A binder for this site on phosphoheptose isomerase from Planctomycetota has to cover a patch of leucine, alanine and proline while accommodating the charged side chains around it. Burying nonpolar surface is generally favorable, whereas taking a charge out of water is costly unless it finds a partner.

The target sequence is MEDLISKLIAEHRAALDRMDAARRGELREAAKLLSDCFKAGGAVYICGNGGSAADAQHIAGELTGRYLRERRALNCIALTVNTSNLTAIGNDYDFERVFARQVEAHGRRGDVLWAISTSGKSANVLRAIEAAKKLGMMVLGFAGATGGPMAALCDVCYRAPCETTYGIQQLHELGYHVVCDLVERAAEE

The starting design, a 64-residue minibinder, is SPAIDSEDERRQRRLEAAQEYARTSEENGENELPTYQLLAEIFQSLGELEIAQVIEDAIARALA

Predicted starting complex, target first:
Amino acid sequence: MEDLISKLIAEHRAALDRMDAARRGELREAAKLLSDCFKAGGAVYICGNGGSAADAQHIAGELTGRYLRERRALNCIALTVNTSNLTAIGNDYDFERVFARQVEAHGRRGDVLWAISTSGKSANVLRAIEAAKKLGMMVLGFAGATGGPMAALCDVCYRAPCETTYGIQQLHELGYHVVCDLVERAAEE
Amino acid sequence: SPAIDSEDERRQRRLEAAQEYARTSEENGENELPTYQLLAEIFQSLGELEIAQVIEDAIARALA
Repeated sequence: MEDLISKLIAEHRAALDRMDAARRGELREAAKLLSDCFKAGGAVYICGNGGSAADAQHIAGELTGRYLRERRALNCIALTVNTSNLTAIGNDYDFERVFARQVEAHGRRGDVLWAISTSGKSANVLRAIEAAKKLGMMVLGFAGATGGPMAALCDVCYRAPCETTYGIQQLHELGYHVVCDLVERAAEE
Repeated sequence: SPAIDSEDERRQRRLEAAQEYARTSEENGENELPTYQLLAEIFQSLGELEIAQVIEDAIARALA
């Protein structure tokens, strides 16, 4: 029990040590992509499943609300929170379409889809990416170390350097708070 | 600060990522087949036929 806690903390430290120049560059590119979108008056839509669905709404709260600085509201919307959308689309079509249909309804050229999938294999996320690209949106991915198949579809992909779902999600949270900080600073200037 | 790469550069990176994912097809076996099929369908629908072919070849290897 105490050994498990120490092991998990040590795993997190090791994962942080793998945040090398390439991973930091991916976060920098992510922040630039979002900042350019917001400066052009665009919106950012975020999707993911399970813990990544919670991440989507957390990020939306940081950007539409605020993170650390007083600045204008940023148009960031989680696609994971409207239970009528999720249940109606899931029931009337299939669960593979629950994010894609929302992208089709709201997305416009110049907007960004922020796609979160620890495996990079989530079908409803991949379908959202398909919909976004057909609309002329750009795609920011948050994935695990390999990026999975999702990396092949992203314009920018942050590949959290961890193998377990929980470890990837820990580094996703670090990653999106770094991105929110950078985006917030760019919006204030 | 580094700018976002050109569309041609991003497309080349997507092709390379698809090739890397496809290289794992024999190790991944039939468990990944639905994912390969979905990815091929998506690239076809986007008009990325070269990338779709890379994934279709991986499907053939997984079924062999």

All structures here are computed, and each outcome is a prediction drawn from the modelled interface rather than a measurement. The binder meets the target with an N-terminal loop and two helices. Each variant is made from, and compared with, the best design so far, called the reference.

Does I4S help or harm binding? Neither, by the prediction, so the start remains the reference. In the binder's loop, Ile4 rests against target Lys32 and Leu33, whereas serine only grazes Lys32. Binder Pro2 gains contact with target Glu29 and binder Asp5 no longer sits near that acid, which may offset the lost packing.

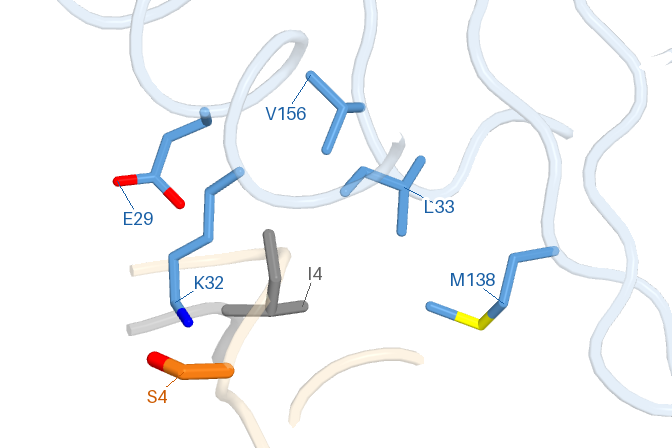
I4S beside target Glu29, Lys32, Leu33 and Met138, with the old side chain gray, the new one orange and target residues blue. These views use one predicted model apiece and draw its polar contacts as dashes; the discussion ignores those that don't recur across predictions.

What does E41Q do to the strength of the complex? Nothing notable is predicted, and the edit is not kept. Glu41, on the binder's second helix, forms a salt bridge with target Arg127. Glutamine hydrogen-bonds to the same arginine, so a neutral polar partner apparently suffices.

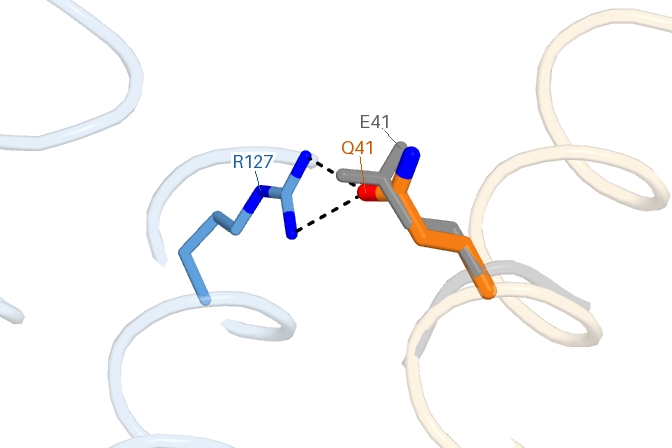
E41Q with target Arg127.

Is the F43P variant a better binder than the reference? No, it is predicted to bind worse. Phe43, on the binder's second helix, lies against target Ala152 and Leu153, while proline scarcely reaches Leu153. Proline also lacks the backbone NH that a helix uses, so it probably compromises both packing and helix geometry.

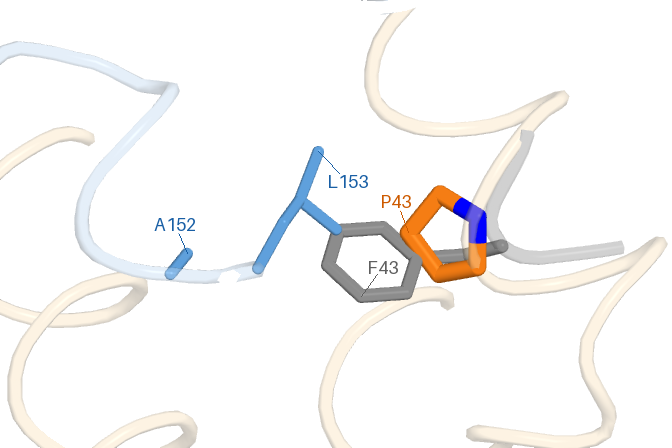
F43P with target Ala152 and Leu153.

Does L46F help or harm? It harms predicted binding. Leu46, on the binder's second helix, touches target Lys133, and phenylalanine touches Glu130 as well. The contacts alone do not explain the decline, though a rigid ring may suit this charged edge poorly.

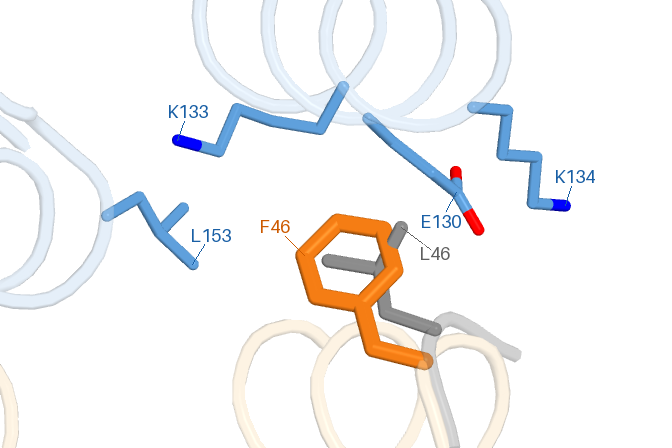
L46F among target Glu130, Lys133, Lys134 and Leu153.

How does Y21D affect the strength of the complex? It weakens the modelled complex. Tyr21, on the binder's first helix, covers target Pro149, a common pairing of aromatic and proline rings. Aspartate only brushes target Gly148 and Pro149, and binder Arg14 and Ala17 also lose some packing. A short, charged side chain seems a poor cover for this surface.

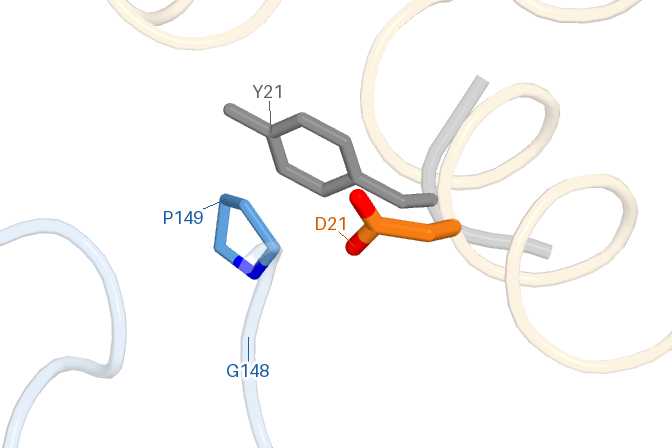
Y21D with target Gly148 and Pro149.

Would you agree that I42K gives a better binder than the reference? The prediction disagrees: it binds far worse. Ile42, on the binder's second helix, nestles among target Leu126, Glu130 and Leu153. Lysine makes a salt bridge with Glu130 but gives up both leucines and approaches the positive target Arg127. Binder Leu38 also loses its hold on target Ala123, Leu126 and Arg127. The new ion pair apparently cannot repay so much lost packing.

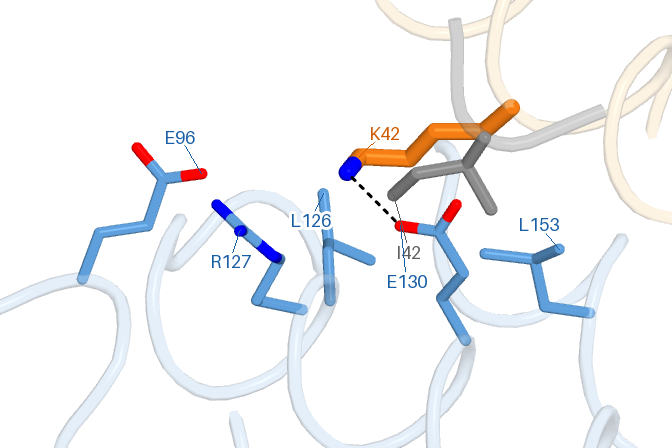
I42K among target Leu126, Arg127, Glu130 and Leu153.

Is E32M a help or a hindrance? A hindrance to predicted binding. Glu32, on the binder's second helix, pairs with the positive charge of target Lys121. Methionine still touches that lysine but cannot form the salt bridge, and binder Leu39 loses contact with target Leu153. Either loss could contribute.

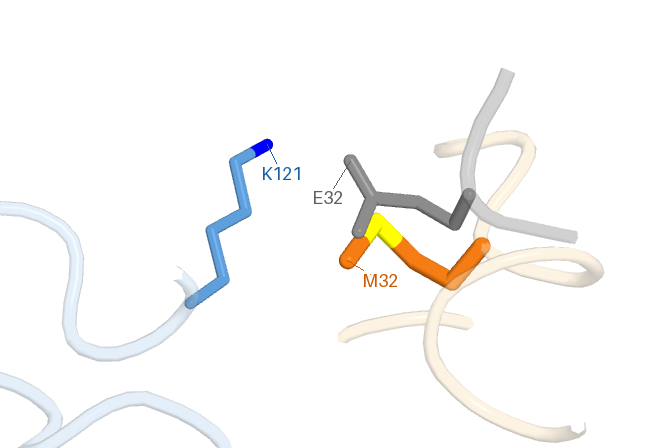
E32M with target Lys121.

What does D5P do to the complex? It is predicted to strengthen it, and this variant becomes the reference. Asp5, in the binder's loop, sits close to the similarly negative target Glu29, whereas proline packs against that residue. Relief of repulsion, added contact and a stiffer loop are all plausible contributors, even though binder Glu7 now lies near another acid, target Asp155.

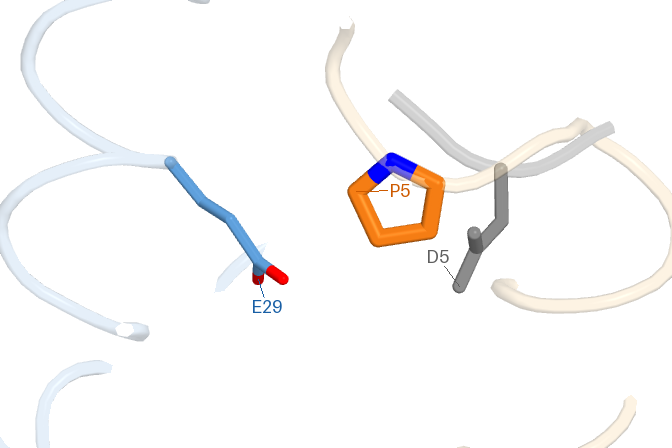
D5P with target Glu29.

Does the R14Y variant bind better than this new reference? No, its computed binding is far worse. Arg14, on the binder's first helix, lies along target Ala152, Leu153 and Cys154 and forms a salt bridge with Asp155, despite the nearby positive Lys133. Tyrosine hydrogen-bonds to target Lys133 and Asp155 but loses the ion pair and the Ala152 and Leu153 contacts. Binder Ile4 also comes away from target Lys32, Leu33 and Met138. Arginine's flexible stem and charged tip seem to anchor this region.

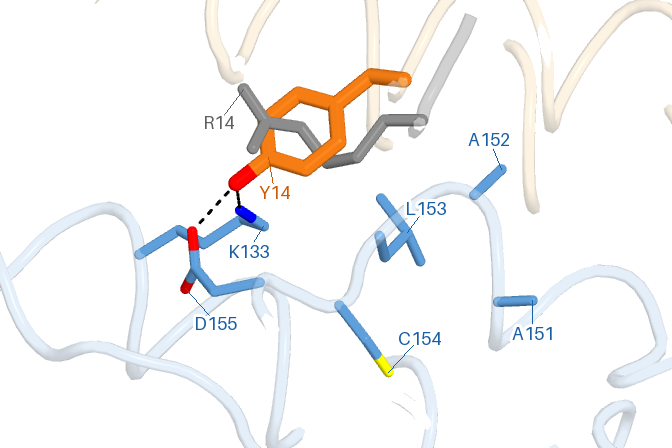
R14Y among target Lys133, Ala152, Leu153, Cys154 and Asp155.

Does T24S help or harm binding? Neither, really, in the prediction, and the reference stands. Thr24, on the binder's first helix, has no consistent contact with the target, nor does serine, so the missing methyl group probably matters little to the interface.

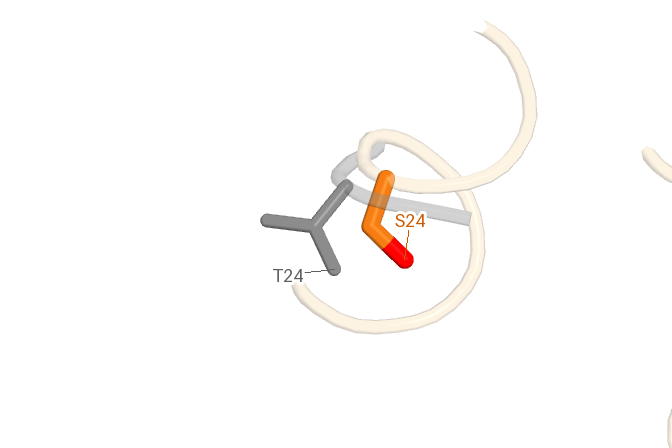
T24S on the binder, with no target residue near enough to draw.

What happens to the strength of the complex with F43W? It is predicted to fall. Tryptophan touches target Ala152 and Leu153 just as binder Phe43 does, but binder Arg14 loses contact with target Leu153, and binder Ile4 with target Met138. The larger ring may keep other parts of the binder from settling against the target.

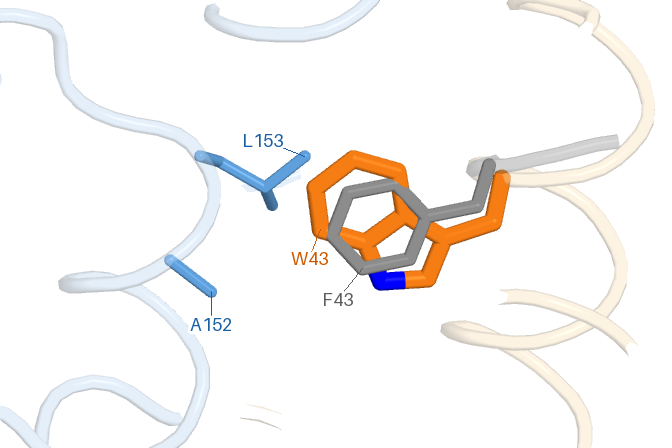
F43W with target Ala152 and Leu153.

Is the P5N variant a better binder than the reference? No, it is expected to bind worse. Binder Pro5 rests on target Glu29, while asparagine finds no lasting partner, and binder Ile4 loses target Met138. Since asparagine is also uncharged, proline probably offers more than the absence of charge, perhaps through packing or its restrained backbone.

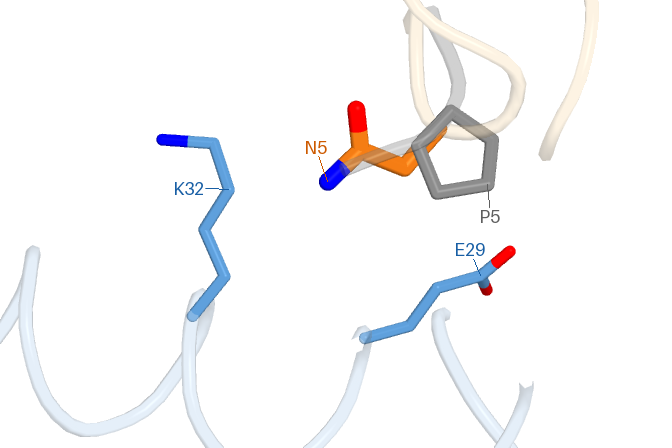
P5N with target Glu29 and Lys32.

Does F43L help or harm? It helps predicted binding greatly, and this variant, which retains Pro5, becomes the reference. Leucine keeps the contact with target Leu153 and gives up Ala152. Meanwhile, binder Tyr21 gains target Gly148 and binder Thr35 gains target Lys121. Together with the proline and tryptophan results, this suggests that a moderately sized, helix-friendly side chain lets both helices seat better.

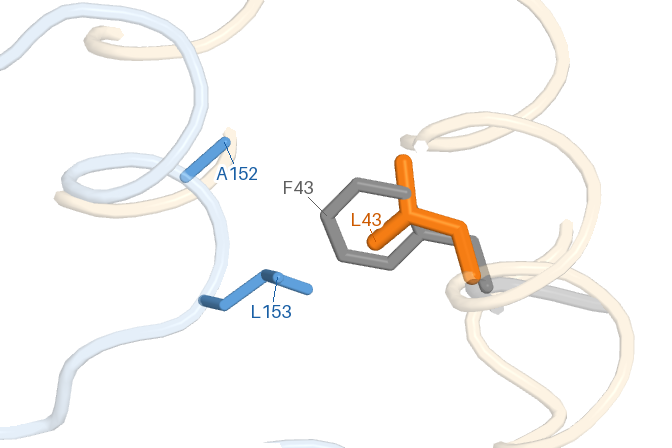
F43L with target Ala152 and Leu153.

What does I42M do to the strength of the complex? It weakens it in the model. Like binder Ile42, methionine touches target Leu126 and Glu130, but it trades Leu153 for Arg127, and binder Leu38 loses target Leu126 and Arg127. As with lysine, a longer, unbranched chain appears to disturb its neighbor, so nonpolar character alone seems insufficient.

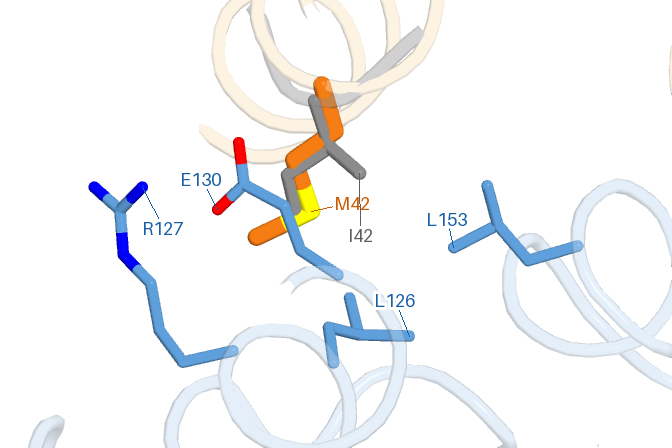
I42M among target Leu126, Arg127, Glu130 and Leu153.

Would you agree that the S45R variant binds better than the reference? The prediction puts them about equal, so the reference stays. Ser45, on the binder's second helix, hydrogen-bonds to target Glu130. Arginine forms a salt bridge there, but it approaches the positive target Arg127 and Lys134, and binder Glu41 loses its bridge to Arg127. The gains and costs plausibly cancel.

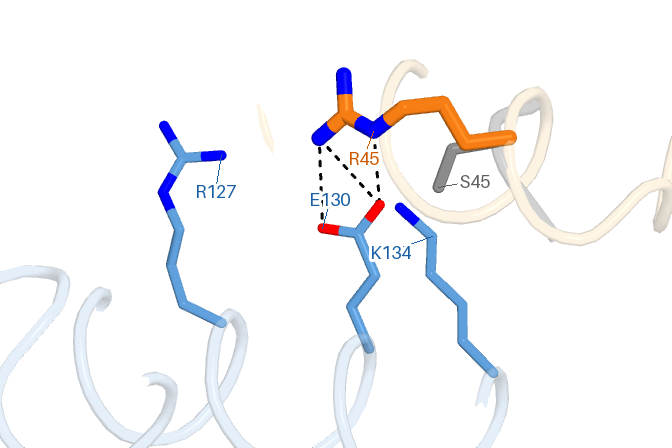
S45R among target Arg127, Glu130 and Lys134.

The best design overall carries D5P/F43L. Its interface is modelled with confidence, and it is predicted to bind far better than the start. Its sequence is SPAIPSEDERRQRRLEAAQEYARTSEENGENELPTYQLLAEILQSLGELEIAQVIEDAIARALA

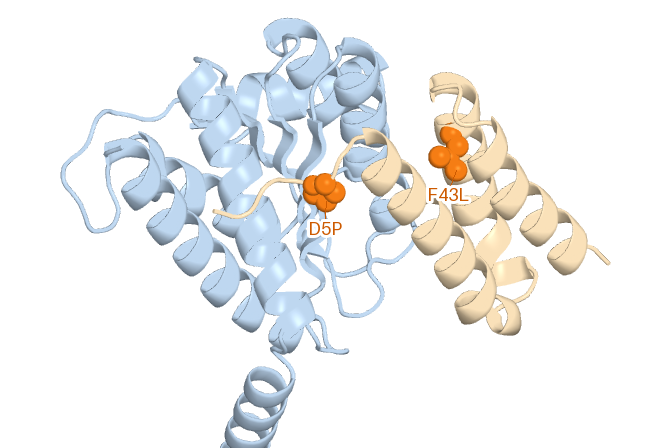
The whole final complex, with the target pale blue, the binder pale orange and the D5P/F43L side chains as orange spheres.

Against this target, the predictions favor closely fitted nonpolar side chains over target Leu126, Pro149 and Leu153. On the binder, that means branched Ile42, leucine rather than an aromatic ring at 43, and the ring of Tyr21, with Leu38 and Leu39 packing alongside. They also favor opposite charges at the edges, with binder Arg14 facing target Asp155 and binder Glu32 facing target Lys121, and a proline at binder position 5 against target Glu29. Binder positions 4, 24, 41 and 45 each tolerate the one alternative tried.

The predictions argue against long or charged side chains at binder position 42, proline or extra bulk at 43, phenylalanine at 46, and aspartate at 5 or 21. A new salt bridge or hydrogen bond is best weighed against the packing and pairing it displaces, including that of neighboring residues.